Engineer: What surface does this nanobody cover on its target, a DUF2622 domain-containing protein from Morganellaceae?

Analyst: Part of a helix, plus neighboring strands and loops. All structures and binding effects here are computed, and none has been tested experimentally.

Engineer: Here is the target, possibly one domain of the protein: MANYLVRVEIYDASYKEYDELHERMLRLGFYRRITSSDGKNHNLPDGTYFGTSDWEKTTILSRVMNASKPLSKREPAVFVGVLADWAASLYQSN

And the starting nanobody, numbered sequentially like the target: DVQLQESGGGLVQAGGSLRLSCAASGSILSLEAIGWWRQAPGKEREFVARIILGDIIQLADSVKGRFTISIDSAENTLALQMNRLKPEDTAVYYCFAYLRGGYWGQGTQVTVSS

Co-folded model of the target and the binder:
Amino acid sequence: MANYLVRVEIYDASYKEYDELHERMLRLGFYRRITSSDGKNHNLPDGTYFGTSDWEKTTILSRVMNASKPLSKREPAVFVGVLADWAASLYQSN
Amino acid sequence: DVQLQESGGGLVQAGGSLRLSCAASGSILSLEAIGWWRQAPGKEREFVARIILGDIIQLADSVKGRFTISIDSAENTLALQMNRLKPEDTAVYYCFAYLRGGYWGQGTQVTVSS
């Protein structure tokens, strides 16, 4: 079980494909906002997702590639990182 | 805003069972995700179990085969059935809901004595 940051870039896509990407990432357990223990929500940069998973990073990569490939006109770019600790300057929303 | 209220915590001997409940202010089936996290003293909050979009169930490896997560749509509650409890399951258990952002409950204490 680890915290992951996943960056996904799809190419030559419309607003419709980005909305579908968000839904597919949600089904994999990856959210566009990170929620601190005090309940504050922070917007991650576009194409950036956060989640907790017991999958290995290579499994997450494969699943995200499969989810994103149909939405992109060329091979999507996907980066998966284990998030041990972090610092950020992010726009907060309640 | 989603408001969450946990109940069902308490003291139980190792090998015993507890059932936690989480009541939500809005329709639980409209949530993108809802689940359970826990925090033991001196540790970071860790994932236990969740239901995504009302049908995808994920459990942490440490609780698979012992814990069951479910939604009671008639009562609008999330439940965590915890069986074969171990002292290492001792923690504050938090309900967490995601709907375009995350919301935490206040937590309920579970203590498993040996």

What's the verdict on Ile56Arg/Gln58Leu in the binder's CDR2?

Analyst: Favorable: predicted binding improves. Ile56 lies against the target's Arg27, whereas Arg56 forms a salt bridge with its Asp54 and rests on Trp55. Leu58 settles against the target's Met1 and Asp54, where glutamine only grazed Leu28. Charge pairing and nonpolar packing plausibly outweigh some lost contact with the target's Leu26 and Tyr31. This becomes the working design.

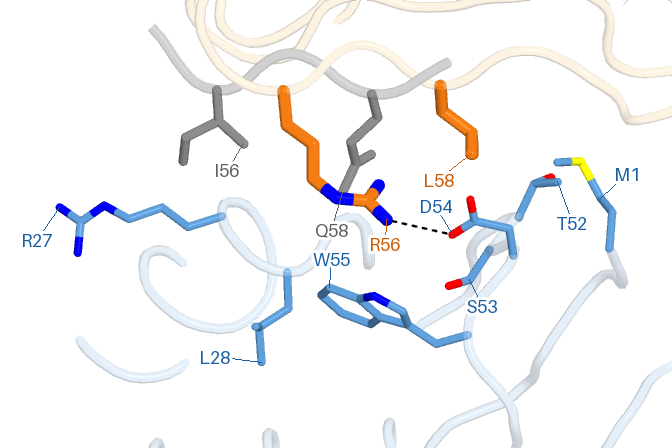
Ile56Arg/Gln58Leu near target Met1, Arg27, Asp54 and Trp55, with old side chains gray, new ones orange and target residues blue. Here and below, any dashes link polar atoms that lie close in one sampled model; the text counts only contacts that most of the models share.

Engineer: What happens to binding with Gly102Ser/Tyr103Leu in CDR3?

Analyst: It's predicted to get much weaker. Gly102's backbone hydrogen-bonds to the target's Thr35 and Asn41, while Tyr103 only brushes Thr35. The variant has no reliable placement, so its contacts are unknown. Serine may disturb that backbone fit.

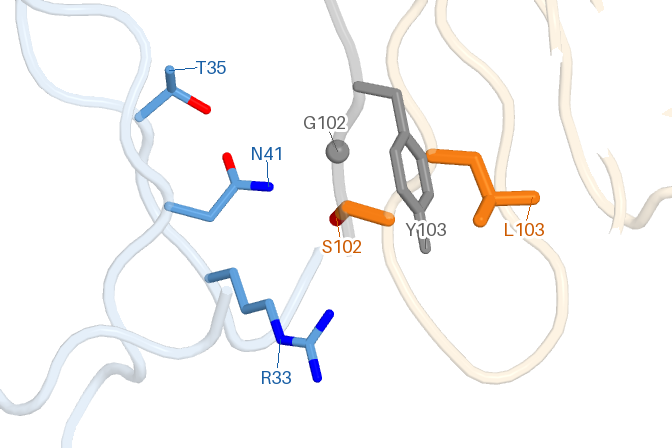
Gly102Ser/Tyr103Leu beside target Arg33, Thr35 and Asn41.

Engineer: Would Phe96Thr/Gly101Tyr be a step backward?

Analyst: Yes, a large one in the predictions, with no dependable binding arrangement. Threonine removes the ring that rests on the target's Thr35, and tyrosine adds bulk where glycine skims its Arg33 and Asn41. Either could upset CDR3.

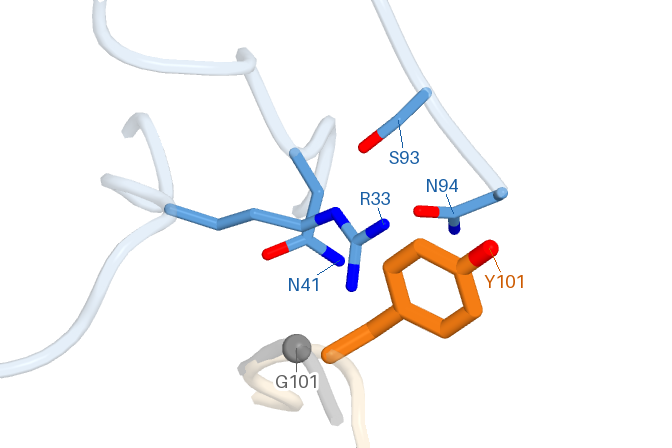
Gly101Tyr overlaid on the earlier design's pose, near target Arg33 and Asn41.

Engineer: What's the verdict on Leu58Trp/Gly102Ile?

Analyst: Strongly unfavorable for modeled binding, and the docking is uncertain. Tryptophan may be too large for Leu58's place against the target's Met1 and Asp54. Isoleucine, branched next to the backbone, could also strain the hydrogen bonds Gly102 makes.

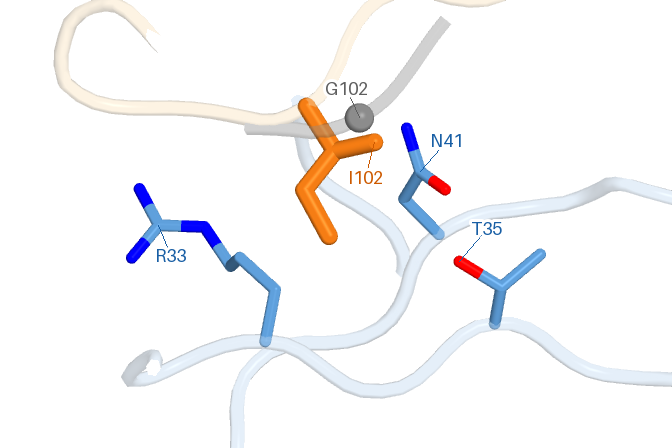
Gly102Ile near target Arg33, Thr35 and Asn41.

Engineer: What if we go with Arg50His/Tyr98Leu?

Analyst: Expected binding drops sharply, with no trustworthy pose. Arg50 in CDR2 hydrogen-bonds to the backbone of the target's Thr52, and Tyr98 in CDR3 lies against its Leu26 and Tyr31. Histidine has less reach, and leucine lacks the aromatic face.

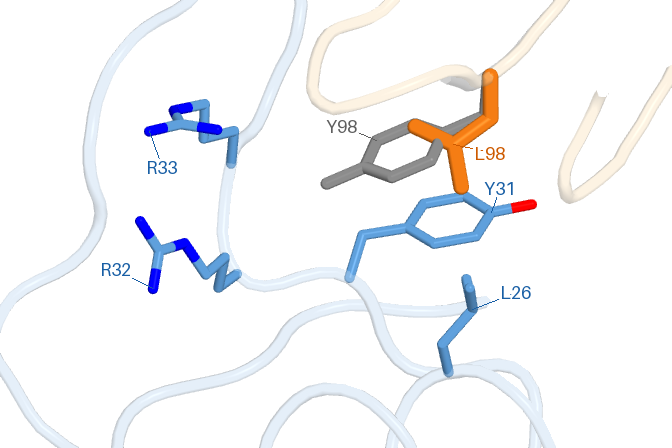
Tyr98Leu overlaid on the earlier design's pose, near target Leu26 and Tyr31.

Engineer: Would Arg56Met/Gly101Thr set the binder back?

Analyst: Yes, predicted binding worsens greatly. Thr101 gains a hydrogen bond and packing with the target's Arg33, but neutral Met56 leaves Asp54 and Trp55 for Arg27. The binder's Arg50 also loses its bond to Thr52, and its Phe96 comes off Thr35. The gains apparently can't cover those losses.

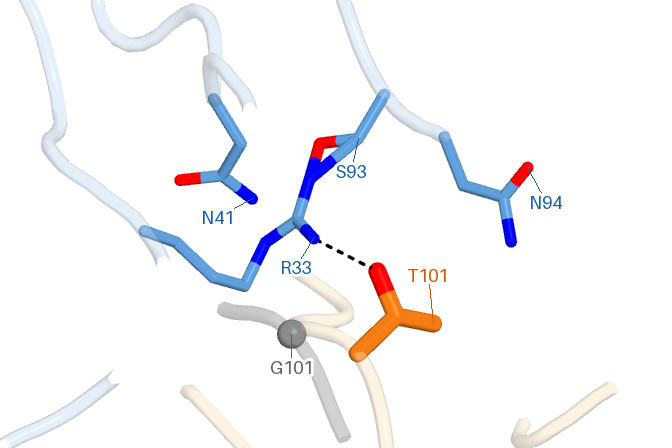
Gly101Thr beside target Arg33, Asn41 and Asn94.

Engineer: What's the verdict on Arg50Ile/Gly102Thr?

Analyst: Very unfavorable in the model, which can't settle on a placement. Isoleucine's side chain cannot hydrogen-bond to the target's Thr52, and threonine brings branching to the backbone that meets its Thr35 and Asn41.

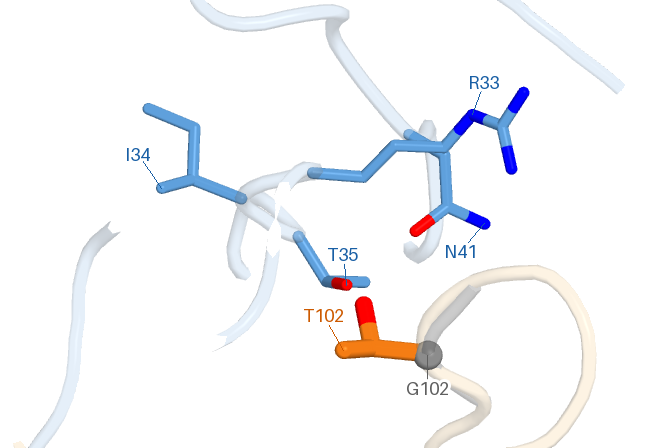
Gly102Thr overlaid on the earlier design's pose, near target Thr35 and Asn41.

Engineer: What happens with Arg50Tyr/Gly102Lys?

Analyst: Computed binding falls steeply, leaving no credible pose. Tyrosine can donate a hydrogen bond, but its rigid ring may not reach the target's Thr52 as arginine does. Lysine brings positive charge near the target's Arg33, which could repel it.

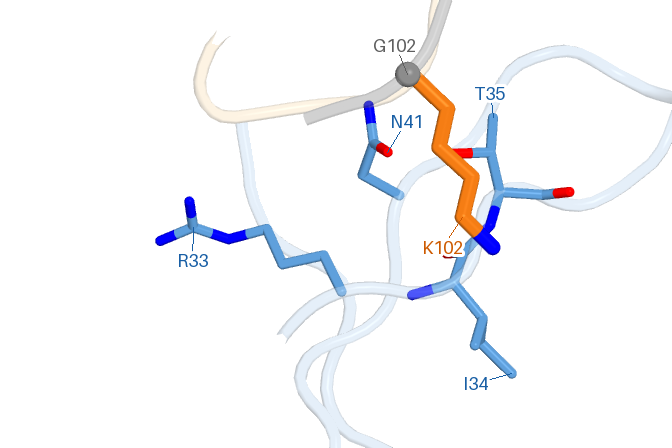
Gly102Lys overlaid on the earlier design's pose, near target Arg33, Thr35 and Asn41.

Engineer: Would Arg100Tyr/Gly102Ser be a step backward?

Analyst: Yes, a big predicted loss, with the binder's position unresolved. Both original residues hydrogen-bond through their backbones, Arg100 to the target's Arg33 and Gly102 to its Thr35 and Asn41. New side chains could disrupt these by reshaping the loop.

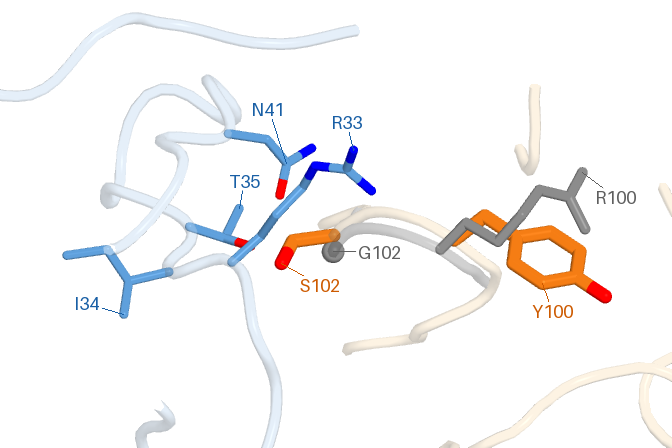
Arg100Tyr/Gly102Ser overlaid on the earlier design's pose, near target Arg33, Thr35 and Asn41.

Engineer: What's the verdict on Ile52Leu/Leu59Met/Phe96Tyr?

Analyst: Much weaker predicted binding, without a reliable pose. Ile52 only grazes the target's Leu26 and Gly29, and Leu59 its Met1, while tyrosine adds a hydroxyl to the ring against Thr35. Those contacts don't explain such a loss from mild edits.

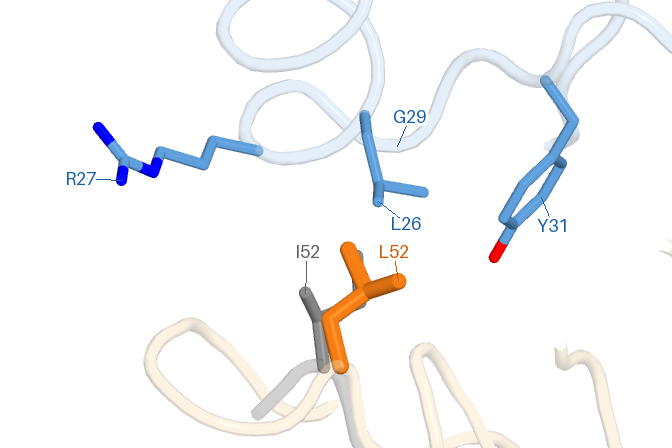
Ile52Leu near target Leu26, Gly29 and Tyr31.

Engineer: What happens to binding with Glu32Asn/Phe96Tyr/Tyr98Lys?

Analyst: It's expected to weaken badly, and no convincing complex emerges. Glu32 in CDR1 and Tyr98 both rest on the target's Leu26. Shorter asparagine and charged lysine may cover that greasy spot poorly, though Tyr96 could contribute too.

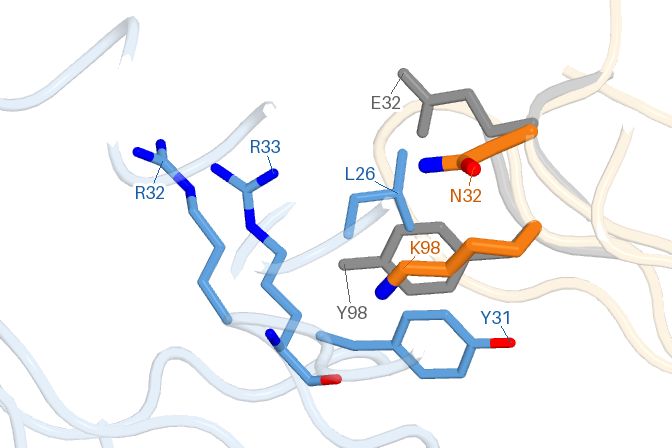
Glu32Asn/Tyr98Lys overlaid on the earlier design's pose, near target Leu26 and Tyr31.

Engineer: Would Ile52Gln/Gly102Leu be a step backward?

Analyst: No, a large predicted step forward, and it becomes the working design. Where isoleucine hardly made contact, Gln52's amide hydrogen-bonds to the target's Tyr31 and the backbone of Leu26 and Arg27. Leu102 lies against the target's Arg33 and Asn41, keeps the backbone bond to Asn41, and trades the one to Thr35 for backbone pairing with Asn94. In the framework, Trp37 meets the target's Phe50 and Gln39 bonds to its Ser37 backbone.

Engineer: So the binder doesn't need glycine at 102?

Analyst: Apparently not. Leucine is nonpolar and branches farther from the backbone than isoleucine or threonine, which may suit this spot. But it arrives with Gln52, so the credit can't be divided.

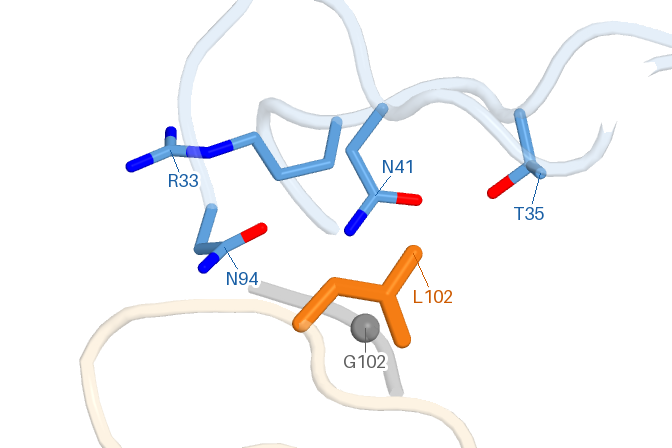
Gly102Leu among target Arg33, Thr35, Asn41 and Asn94.

Engineer: What's the verdict on Arg50His/Arg100Lys?

Analyst: Strongly unfavorable for predicted binding. His50 loses the bond to the target's Thr52 backbone and merely brushes Tyr31. Lys100, like the arginine it replaces, hardly meets the target's Arg33 and Asn94. That points toward lost reach at 50, without proving it.

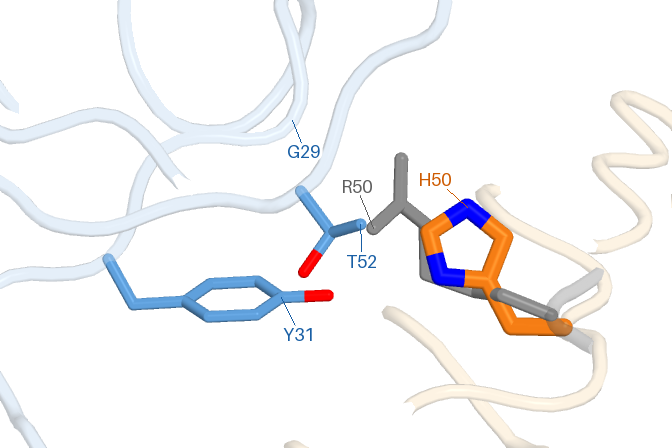
Arg50His near target Gly29, Tyr31 and Thr52.

Engineer: What happens with Arg56Gly/Tyr103Gly?

Analyst: Modeled binding gets far weaker, with no settled pose. In the working design, Arg56 only skims the target's Trp55 and helix end, while Tyr103 rests on its Asn94. Glycines remove that packing and may loosen both loops.

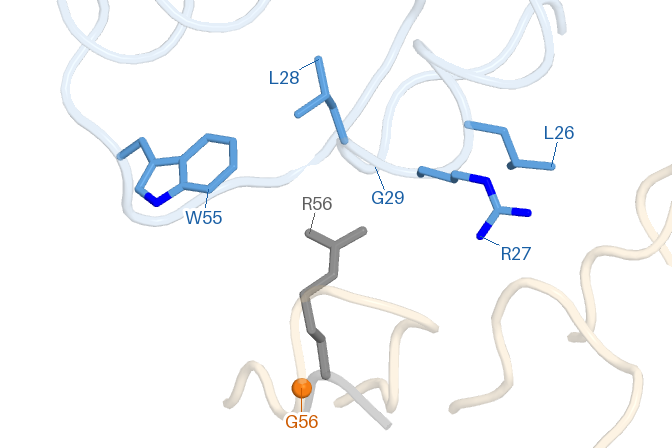
Arg56Gly near target Arg27, Leu28 and Trp55.

Engineer: Would Arg56Asn/Leu102Ser cost us ground?

Analyst: A lot, according to the prediction, and the placement is doubtful. Serine is too small to reproduce leucine's packing on the target's Arg33 and Asn41. Asparagine also removes the charge at 56, though that arginine's contacts are currently light.

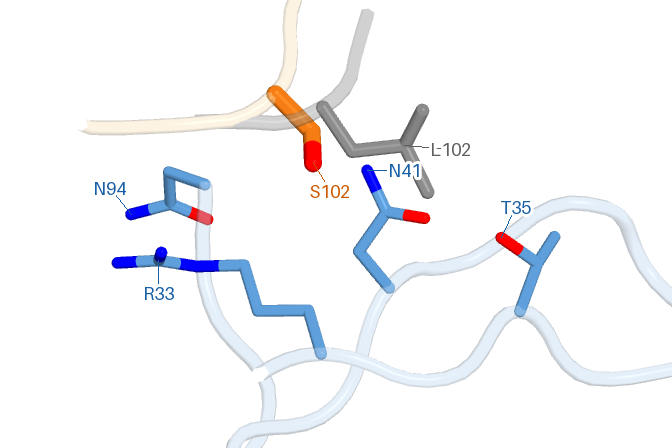
Leu102Ser near target Arg33, Asn41 and Asn94.

Engineer: What's the verdict on Tyr98Arg/Arg100Phe/Gly101Leu?

Analyst: Much weaker computed binding, and no dependable pose. The ring against the target's Tyr31 gives way to a positive charge near its Arg33. Greasy side chains at 100 and 101, which scarcely meet the target's Arg33 and Asn94, may also distort CDR3.

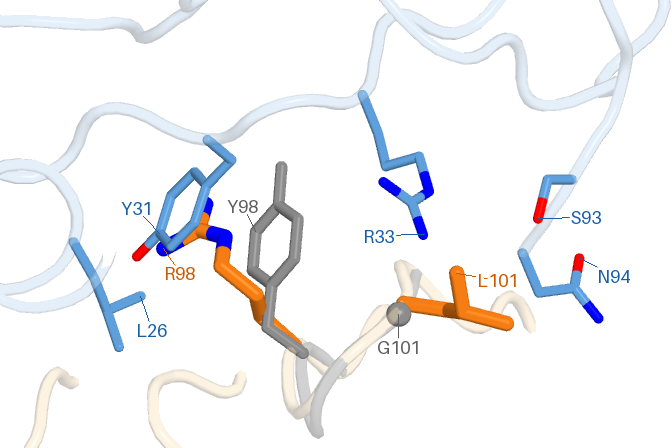
Tyr98Arg/Gly101Leu overlaid on the earlier design's pose, near target Tyr31, Arg33 and Asn94.

Engineer: What if we go with Arg56Pro/Tyr98Ser?

Analyst: Predicted binding falls a long way, with the docking again unclear. Serine can't replace the ring against the target's Tyr31, and proline may force CDR2 into a different shape.

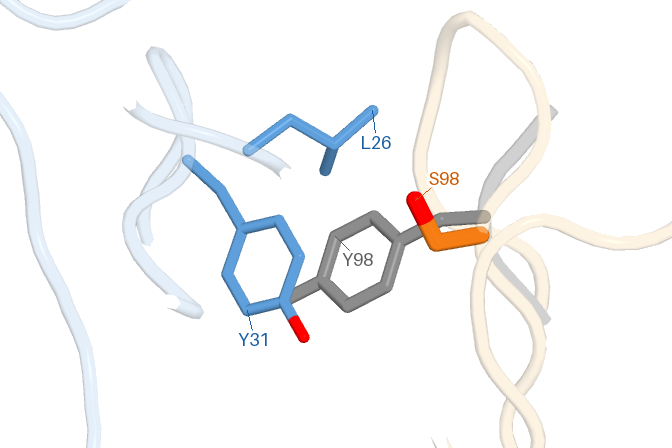
Tyr98Ser near target Leu26 and Tyr31.

Engineer: Would Glu32Tyr/Gly54Lys/Tyr103Trp be a step backward?

Analyst: No, predicted binding improves, and these edits are kept. Glu32 touches just the target's Leu26, whereas Tyr32 lies along Glu23, Leu26 and Arg27 and hydrogen-bonds to Glu23. A neutral ring plausibly suits that acidic neighbor better. Lys54, like glycine, makes no lasting contact, and Trp103 stays on the target's Asn94. The binder's Arg56 regains its salt bridge to the target's Asp54, and its Arg50 the bond to Tyr31. No edit is isolated here.

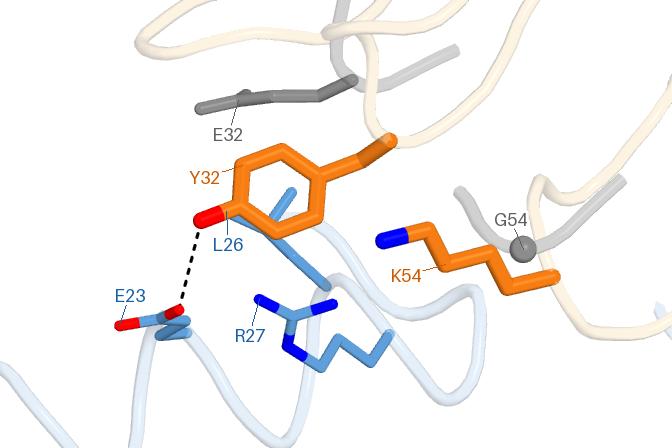
Glu32Tyr/Gly54Lys with target Glu23, Leu26 and Arg27.

Engineer: Which design comes out best overall?

Analyst: This one, carrying Glu32Tyr/Ile52Gln/Gly54Lys/Ile56Arg/Gln58Leu/Gly102Leu/Tyr103Trp. It has a confidently modeled interface and far better predicted binding than the start.

Its sequence is: DVQLQESGGGLVQAGGSLRLSCAASGSILSLYAIGWWRQAPGKEREFVARIQLKDRILLADSVKGRFTISIDSAENTLALQMNRLKPEDTAVYYCFAYLRGLWWGQGTQVTVSS

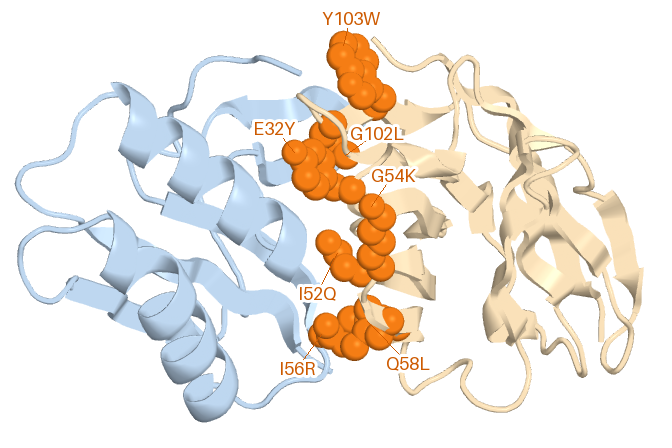
The whole final complex, with the target pale blue, the binder pale orange and side chains that differ from the start as orange spheres.

Engineer: So what does this target want from a binder?

Analyst: Around the target's helix and Tyr31, the predictions favor aromatic rings at binder positions 32 and 98 and a hydrogen-bonding glutamine at 52. Along its stretch from Thr52 to Trp55, they favor long arginines at 50 and 56, for backbone bonding and charge pairing, with leucine at 58 also covering Met1. Near its Arg33, Asn41 and Asn94, they favor leucine at 102 with its backbone free to bond, and an aromatic at 103. Framework residues Trp37, Gln39, Phe47 and Trp104 complete the interface.

The predictions disfavor replacing Arg50, Arg56, Phe96, Tyr98, Arg100 or Gly101, and putting serine, threonine, isoleucine or lysine at 102. Every edit comes with others, though, so these preferences are inferred from combinations.